# Fitting a nanobody to the strands of an L,D-transpeptidase

The surface this nanobody covers, on an L,D-transpeptidase from Bacillota, is made mostly of beta strands, with loops and a little helix at its rim. Hydrophobic side chains lie right beside charged ones. Nothing here comes from a binding measurement: every structure and outcome is a prediction.

Target sequence: MTEEELQPGDATSHANPGTGALETVETEPEDSEDAQPDVPSTGLDAGGFEDLWIEVDVTEQLVRIMGGDQVIKEMIASTGKQGHETPLGTFEIQNRGEWFFSEKYQQGAKYWVSFRDWGLYLFHSVVMDRDGNVIQEEAEKLGQPASHGCVRLSIEDAKWIYDNVPEKTKVVIHK

Starting nanobody: DVQLQASGGGSVQAGGSLRLSCVASQNIFSDNLMGWYRQVPGSQRERVALINDSLPVYAGSVEGRFTISRDNAKNSIYLQMNNLKPEDSAVYYCRALDGRIYWGQGTQVTVSS

Structure prediction before any mutation:
Amino acid sequence: MTEEELQPGDATSHANPGTGALETVETEPEDSEDAQPDVPSTGLDAGGFEDLWIEVDVTEQLVRIMGGDQVIKEMIASTGKQGHETPLGTFEIQNRGEWFFSEKYQQGAKYWVSFRDWGLYLFHSVVMDRDGNVIQEEAEKLGQPASHGCVRLSIEDAKWIYDNVPEKTKVVIHK
Amino acid sequence: DVQLQASGGGSVQAGGSLRLSCVASQNIFSDNLMGWYRQVPGSQRERVALINDSLPVYAGSVEGRFTISRDNAKNSIYLQMNNLKPEDSAVYYCRALDGRIYWGQGTQVTVSS
């Protein structure tokens, strides 16, 4: 359960689960694909990638940015450790933010992007202290299961997802 | 299509060293992951080490004993394996990303007690 994982809580009313945040945490319409497609697309969308989706391979500790069957980008990741497993299944990208800090864990992260429960399960950077300094012991675990359920990435890779992957993009998480 | 050719396997006593090499048939962009996996018959292939233009990552079981390196001018990666243990015995496969994932044929490593 990611209740113990770093969450973007104090930046907002914190990932309060369920659906209560639809009208408050939804991004501007420009983040959804409700922009009118007045120009016929040949399979490209606002992200510039045809058939974009994210694959999370928990066994290999890799995130793959997919365009259809092509691997556009591959990122080293840390998913949930034993007893705190990242949920398996199919999800969609939800809300996001630039920073959060968890008082419970005394850890924060940059470039968080939620895929489940509106801020409870996230892609985000390697963890940092309150001042934004990387916690080296945790960063050294990148590539091994280490989180409380979220998907940790390098700062650069977390920013890439934050900048380039629109809301509602499919996320598939499997062993 | 990328072809990956691995070499350098062999038999060694426990505590010994081996160096694996893998050559790609074409240039692999430096930010694309290349690496080594290994497989014992009847088990799933497991990651040993990966590298791109950032720091490498290792499986916990080999950290401190194995070192991956990359020579982009030669389209090659290497795995220096020190302090080998019998549980390191496996077929070692080279892997590279170039639009999709490519695998080499493998090279056998056998570590005797």

Residues are numbered sequentially along each chain, not by an antibody scheme, and all mutations are in the binder.

At the start, all three binding loops take part. In CDR1, Leu33 rests on target Glu74 and Ile76. In CDR2, Leu50 meets target Leu62 and Val57 meets target Ile76. In CDR3, Leu97 lies against target Val71, and Gly99 makes a backbone-to-backbone hydrogen bond with that same residue. Arg95, also in CDR3, forms a salt bridge with target Glu74 while sitting near the positive target Arg64. From the framework, Tyr37 hydrogen-bonds to target Glu60, and Arg47 to the backbone of target Glu60 and Gly143.

## The loops over the hydrophobic patch

Which way does binding move with Leu33 to Tyr, Gly99 to His and Ile101 to Thr? Sharply downward, the prediction says. The mutant cannot be placed reliably on the target, so its contacts are unknown. Tyrosine may be too bulky for leucine's place on target Glu74 and Ile76, or histidine may disturb the glycine's backbone bond. Ile101, in CDR3, only grazes target Arg64 and Glu74 beforehand, but its part cannot be separated out.

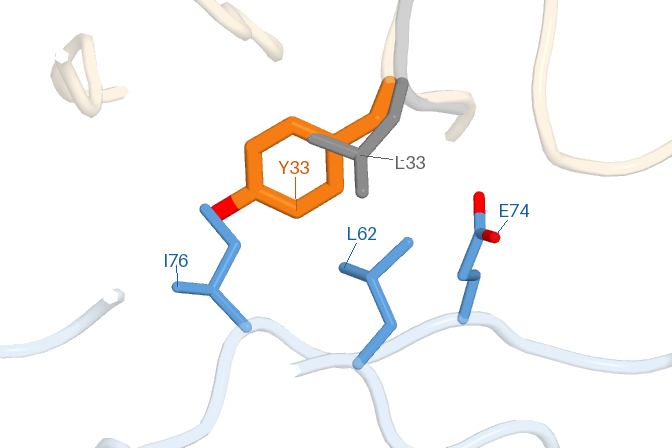
Leu33 to Tyr, superimposed near target Leu62, Glu74 and Ile76, with the old side chain gray, the new one orange and target residues blue. In every panel, a dashed line is a polar contact in that particular model; the text counts only contacts that most of the models share.

Is binding enhanced by Leu50 to Phe, Tyr58 to Ile and Leu97 to Phe? No, it is predicted to be greatly diminished, and no dependable complex emerges. The leucines on target Leu62 and Val71 both become larger, stiffer rings, which may not fit. CDR2 also loses the tyrosine that brushes target Gln144.

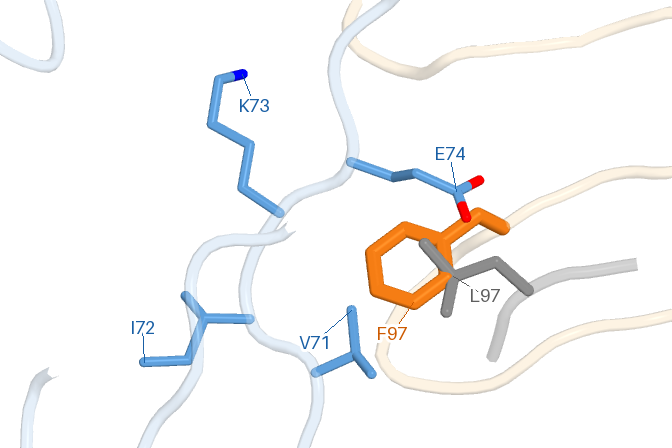
Leu97 to Phe beside target Val71, Ile72, Lys73 and Glu74.

Does Asn52 to His give a stronger binder, a weaker binder or no change? A much weaker one, as modelled. Asn52, in CDR2, has no lasting contact with the target, and the mutant's placement is uncertain, so the contacts do not explain the loss.

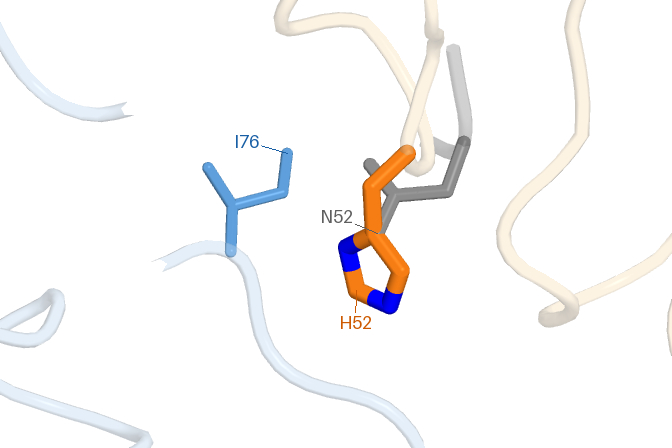
Asn52 to His, superimposed near target Ile76.

Do Leu33 to Ile, Asp53 to Asn and Leu97 to Val make the binder stick better? Yes, predicted binding improves, and this mutant becomes the running best. Ile33 keeps the contacts with target Glu74 and Ile76 and adds Met75 between them. The smaller Val97 still reaches target Val71, while position 53 in CDR2 sheds a negative charge without engaging the target. Side chains that branch near the backbone may sit better on this strand, though no single mutation can take the credit.

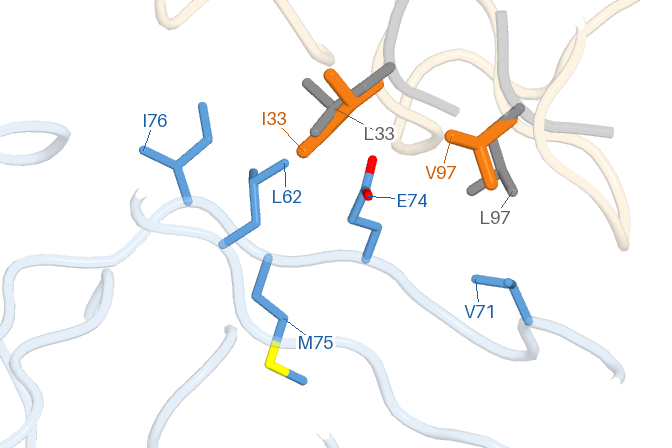
Leu33 to Ile and Leu97 to Val with target Leu62, Val71, Glu74, Met75 and Ile76.

In which direction does Asn52 to His move binding on this background? Upward, by prediction, and it joins the running best. Asn52 now lightly touches target Ile76; histidine does too, and also brushes target Asp157. Such faint contacts explain little. The same mutation fares badly in the starting design, so its effect appears to depend on the changes at positions 33, 53 and 97.

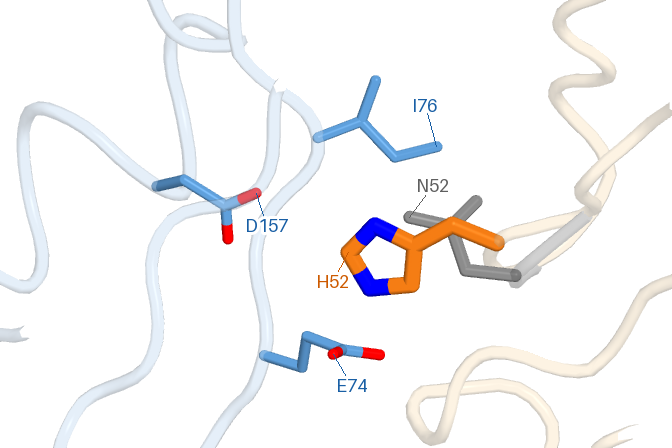
Asn52 to His near target Glu74, Ile76 and Asp157.

## The charged center and the outlying loop positions

Do Ile33 to Asp and Arg95 to Leu enhance binding? No, computed binding is severely diminished, with no trustworthy placement. Leucine cannot replace the salt bridge to target Glu74, and aspartate brings a negative charge to where isoleucine rests on that same acid. Either could be costly.

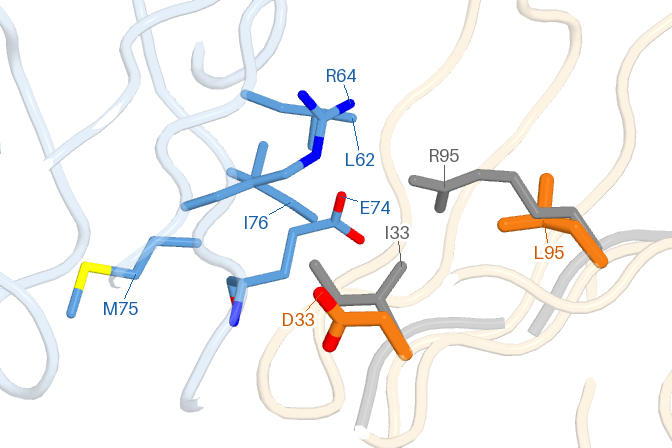
Ile33 to Asp and Arg95 to Leu, superimposed near target Arg64, Glu74, Met75 and Ile76.

Where does Phe29 to Pro belong: stronger, weaker or unchanged? Among the stronger binders, the prediction says, and it is carried forward. Neither residue holds a contact with the target. Proline may stiffen CDR1 in a useful shape, but the contacts offer no explanation.

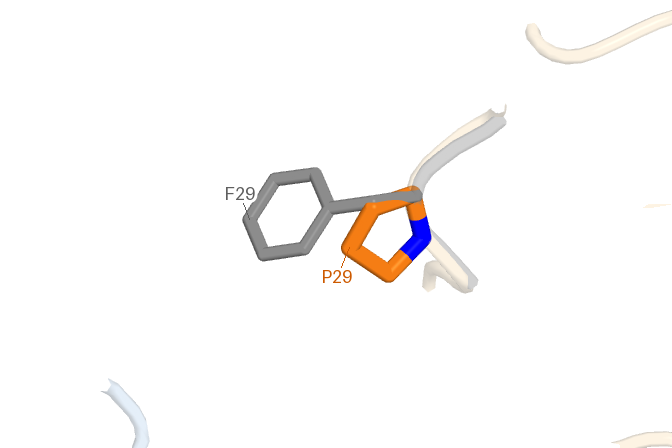
Phe29 to Pro, superimposed, with no target residue close enough to draw.

Would Tyr58 to Leu with Arg95 to Gly help the binder stick? No, binding is expected to be far worse, and the mutant finds no convincing position. Tyr58 only skims target Gln144, whereas Arg95 pairs with target Glu74. Losing the arginine is the likelier cause, although both change together.

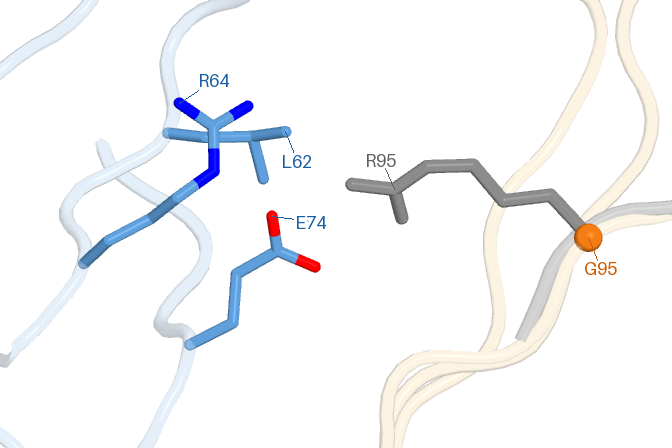
Arg95 to Gly, superimposed near target Leu62, Arg64 and Glu74.

Does Asp98 to Tyr shift binding up or down? Neither to any clear degree, as modelled, so the running best keeps aspartate. This CDR3 position makes no sustained target contact with either side chain, which fits its tolerance of so different a residue.

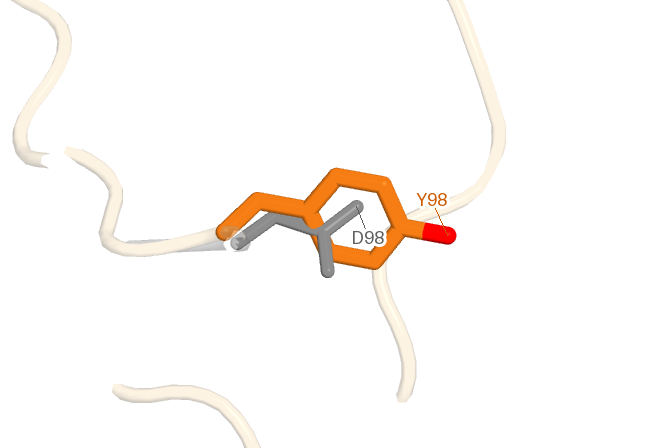
Asp98 to Tyr, with no target residue near enough to show.

Is binding enhanced by Arg95 to Lys? No, it is predicted to be diminished. Lysine keeps the salt bridge with target Glu74 and stays near target Arg64, so the contacts alone do not explain the drop. Arginine's longer reach and broad, hydrogen-bonding tip may suit this spot better than lysine's compact charge.

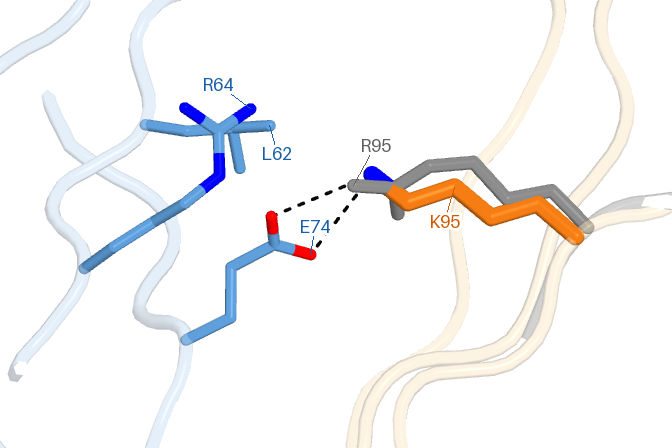
Arg95 to Lys beside target Leu62, Arg64 and Glu74.

Is a mutant with Asp31 to Gln, Ile33 to His and Ile101 to Glu stronger, weaker or the same? Far weaker, by computation, and its contacts cannot be read with confidence. In the running best, Asp31 in CDR1 forms a salt bridge with target Lys73, Ile33 covers target Glu74 through Ile76, and Ile101 leans on target Arg64. The mutant gives up that charge pair and makes both hydrophobic residues polar, any of which might hurt.

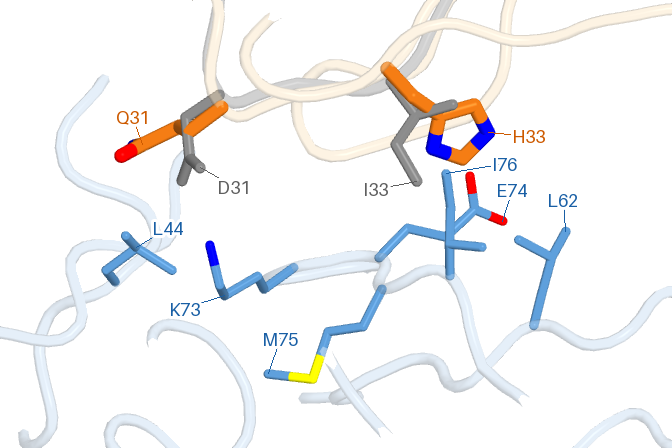
Ile33 to His and Asp31 to Gln, superimposed near target Lys73, Glu74, Met75 and Ile76.

Does Arg95 to His make the binder hold on better? No, predicted binding is much worse, with no reliable bound arrangement. Histidine is shorter and mostly uncharged at neutral pH, so it probably cannot sustain the bridge to target Glu74. The milder loss with lysine suggests that charge and shape both count.

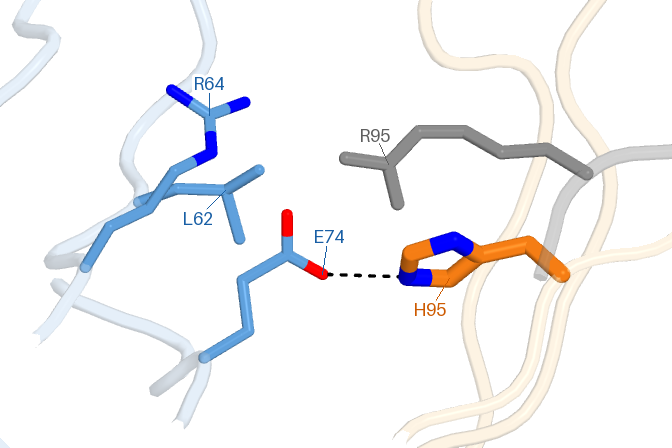
Arg95 to His with target Leu62, Arg64 and Glu74.

## Along the strand and out to the rim

Which way do Asp31 to Asn and Ile33 to Val take binding? Steeply downward, as predicted. The salt bridge with target Lys73 fades to a light touch, and valine, one carbon smaller than isoleucine, keeps target Glu74 but loses Met75 and Ile76. Binder Val57 gains a contact with target Gly143, apparently too little to compensate. Even conservative mutations can strip away contacts.

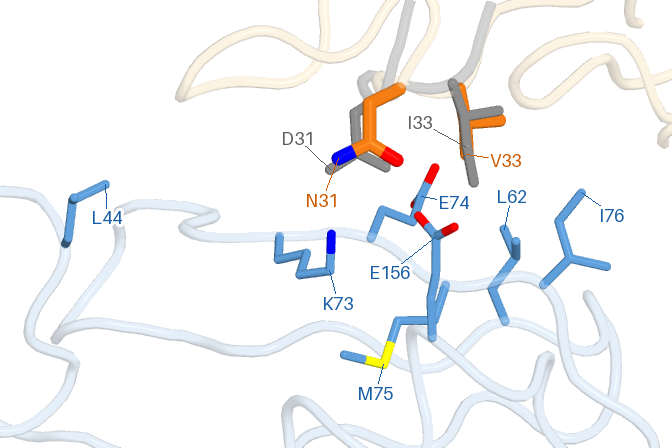
Ile33 to Val and Asp31 to Asn among target Lys73, Glu74, Met75, Ile76 and Glu156.

Do Leu50 to Phe and Gly99 to Thr enhance binding? No, modelled binding falls a long way. Phe50 still meets target Leu62, Thr99 keeps the backbone bond to target Val71, and binder Val57 picks up target Gly143, so lost contacts are not an evident cause. The ring may crowd its site, or threonine may strain a loop shape that glycine adopts easily.

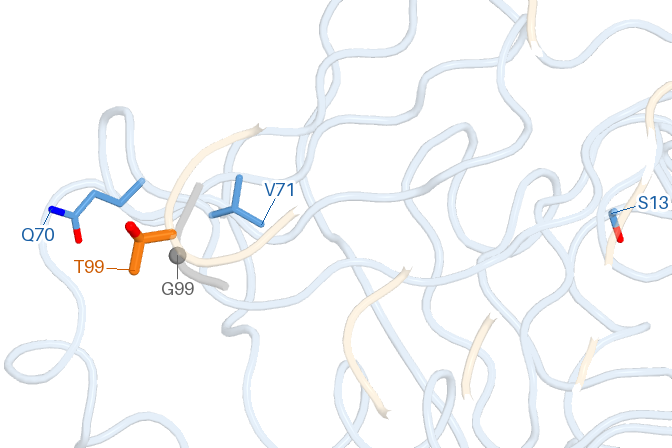
Gly99 to Thr near target Ser13, Gln70 and Val71.

How does His52 to Lys sort: stronger, weaker or no change? Essentially no change is predicted, and histidine stays. In place of faint contacts with target Ile76 and Asp157, lysine makes a salt bridge to that aspartate and a hydrogen bond to the backbone of target Glu74. It also approaches target Lys73, whose repulsion may cancel those gains.

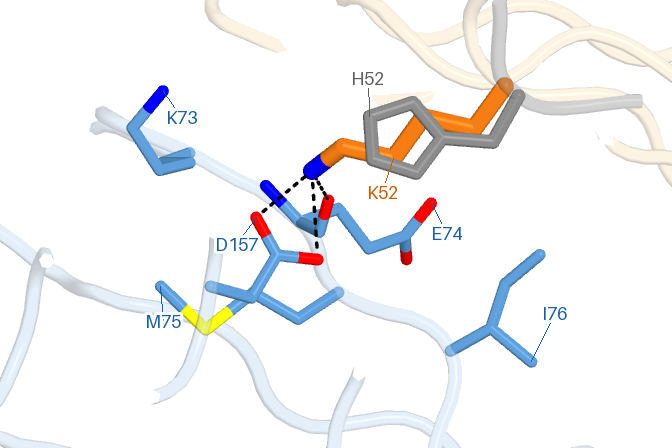
His52 to Lys with target Lys73, Glu74, Ile76 and Asp157.

Do Pro56 to Ala and Asp98 to Tyr make the binder stick better? Yes, computed binding improves, and both enter the running best. Neither position has a lasting target contact before or after, which leaves the gain unexplained. Tyr98 alone changes little on this same background, pointing to Ala56 or to the combination. Removing the proline may let CDR2 settle more comfortably.

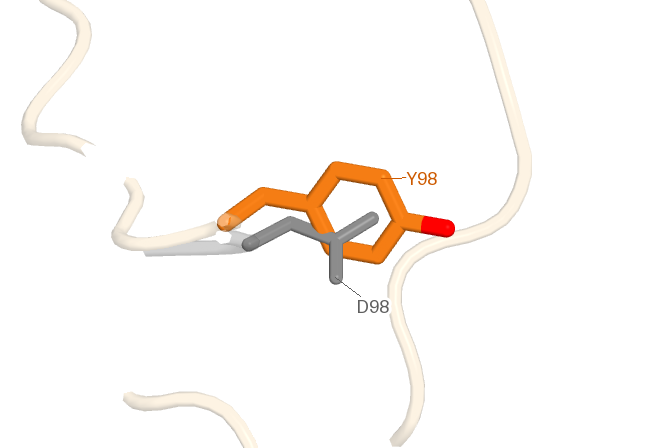
Asp98 to Tyr, with no target residue within drawing range.

In which direction does binding go with Asp31 to Tyr? Downward, according to the prediction. Aspartate pairs with target Lys73, though it also lies near the negative target Glu156. Tyrosine instead rests on target Gly43 and hydrogen-bonds to its backbone, which seems a poor trade for the salt bridge.

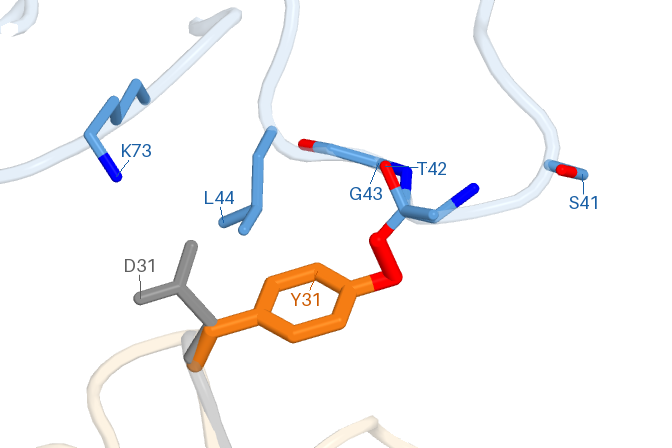
Asp31 to Tyr near target Ser41, Thr42, Gly43, Leu44 and Lys73.

## The whole interface

The best design overall carries Phe29 to Pro, Leu33 to Ile, Asn52 to His, Asp53 to Asn, Pro56 to Ala, Leu97 to Val and Asp98 to Tyr. It is predicted to bind far better than the start, with a confidently modelled interface.

Final nanobody: DVQLQASGGGSVQAGGSLRLSCVASQNIPSDNIMGWYRQVPGSQRERVALIHNSLAVYAGSVEGRFTISRDNAKNSIYLQMNNLKPEDSAVYYCRAVYGRIYWGQGTQVTVSS

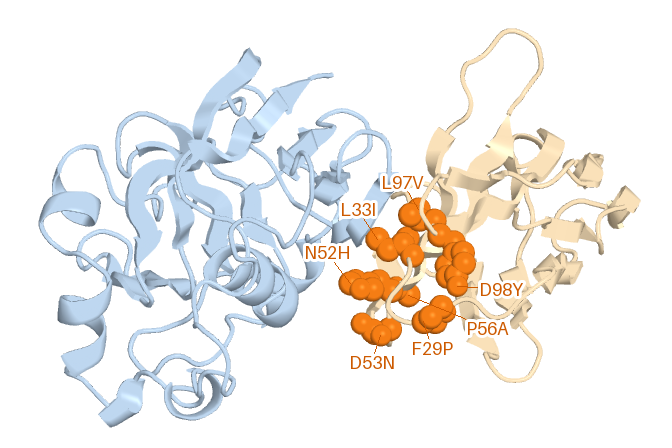
The whole final complex, target pale blue and binder pale orange, with side chains that differ from the start as orange spheres.

The predictions favor a binder that follows the target strand from Val71 to Ile76 with modest aliphatic side chains and matching charges. For packing, that means binder Ile33 across target Glu74, Met75 and Ile76, Val97 on target Val71 and Glu74, Leu50 on target Leu62, and Leu55 and Val57 on target Ile76. For charge, it means binder Arg95 opposite target Glu74 and Asp31 opposite target Lys73. The favored design also keeps the backbone bond from Gly99 and the framework hydrogen bonds from Tyr37 and Arg47, although no mutant tests those two.

The predictions argue against replacing binder Arg95, even with lysine, or removing the charge at 31. They also disfavor mutants with an aromatic, charged or smaller residue at 33, phenylalanine at 50 or 97, a side chain at 99, or a polar residue at 101, though that evidence comes from combined mutations. Binder positions with little or no target contact, such as 29, 52 and perhaps 56, can improve predicted binding, but each mutation there needs judging in the design that will carry it.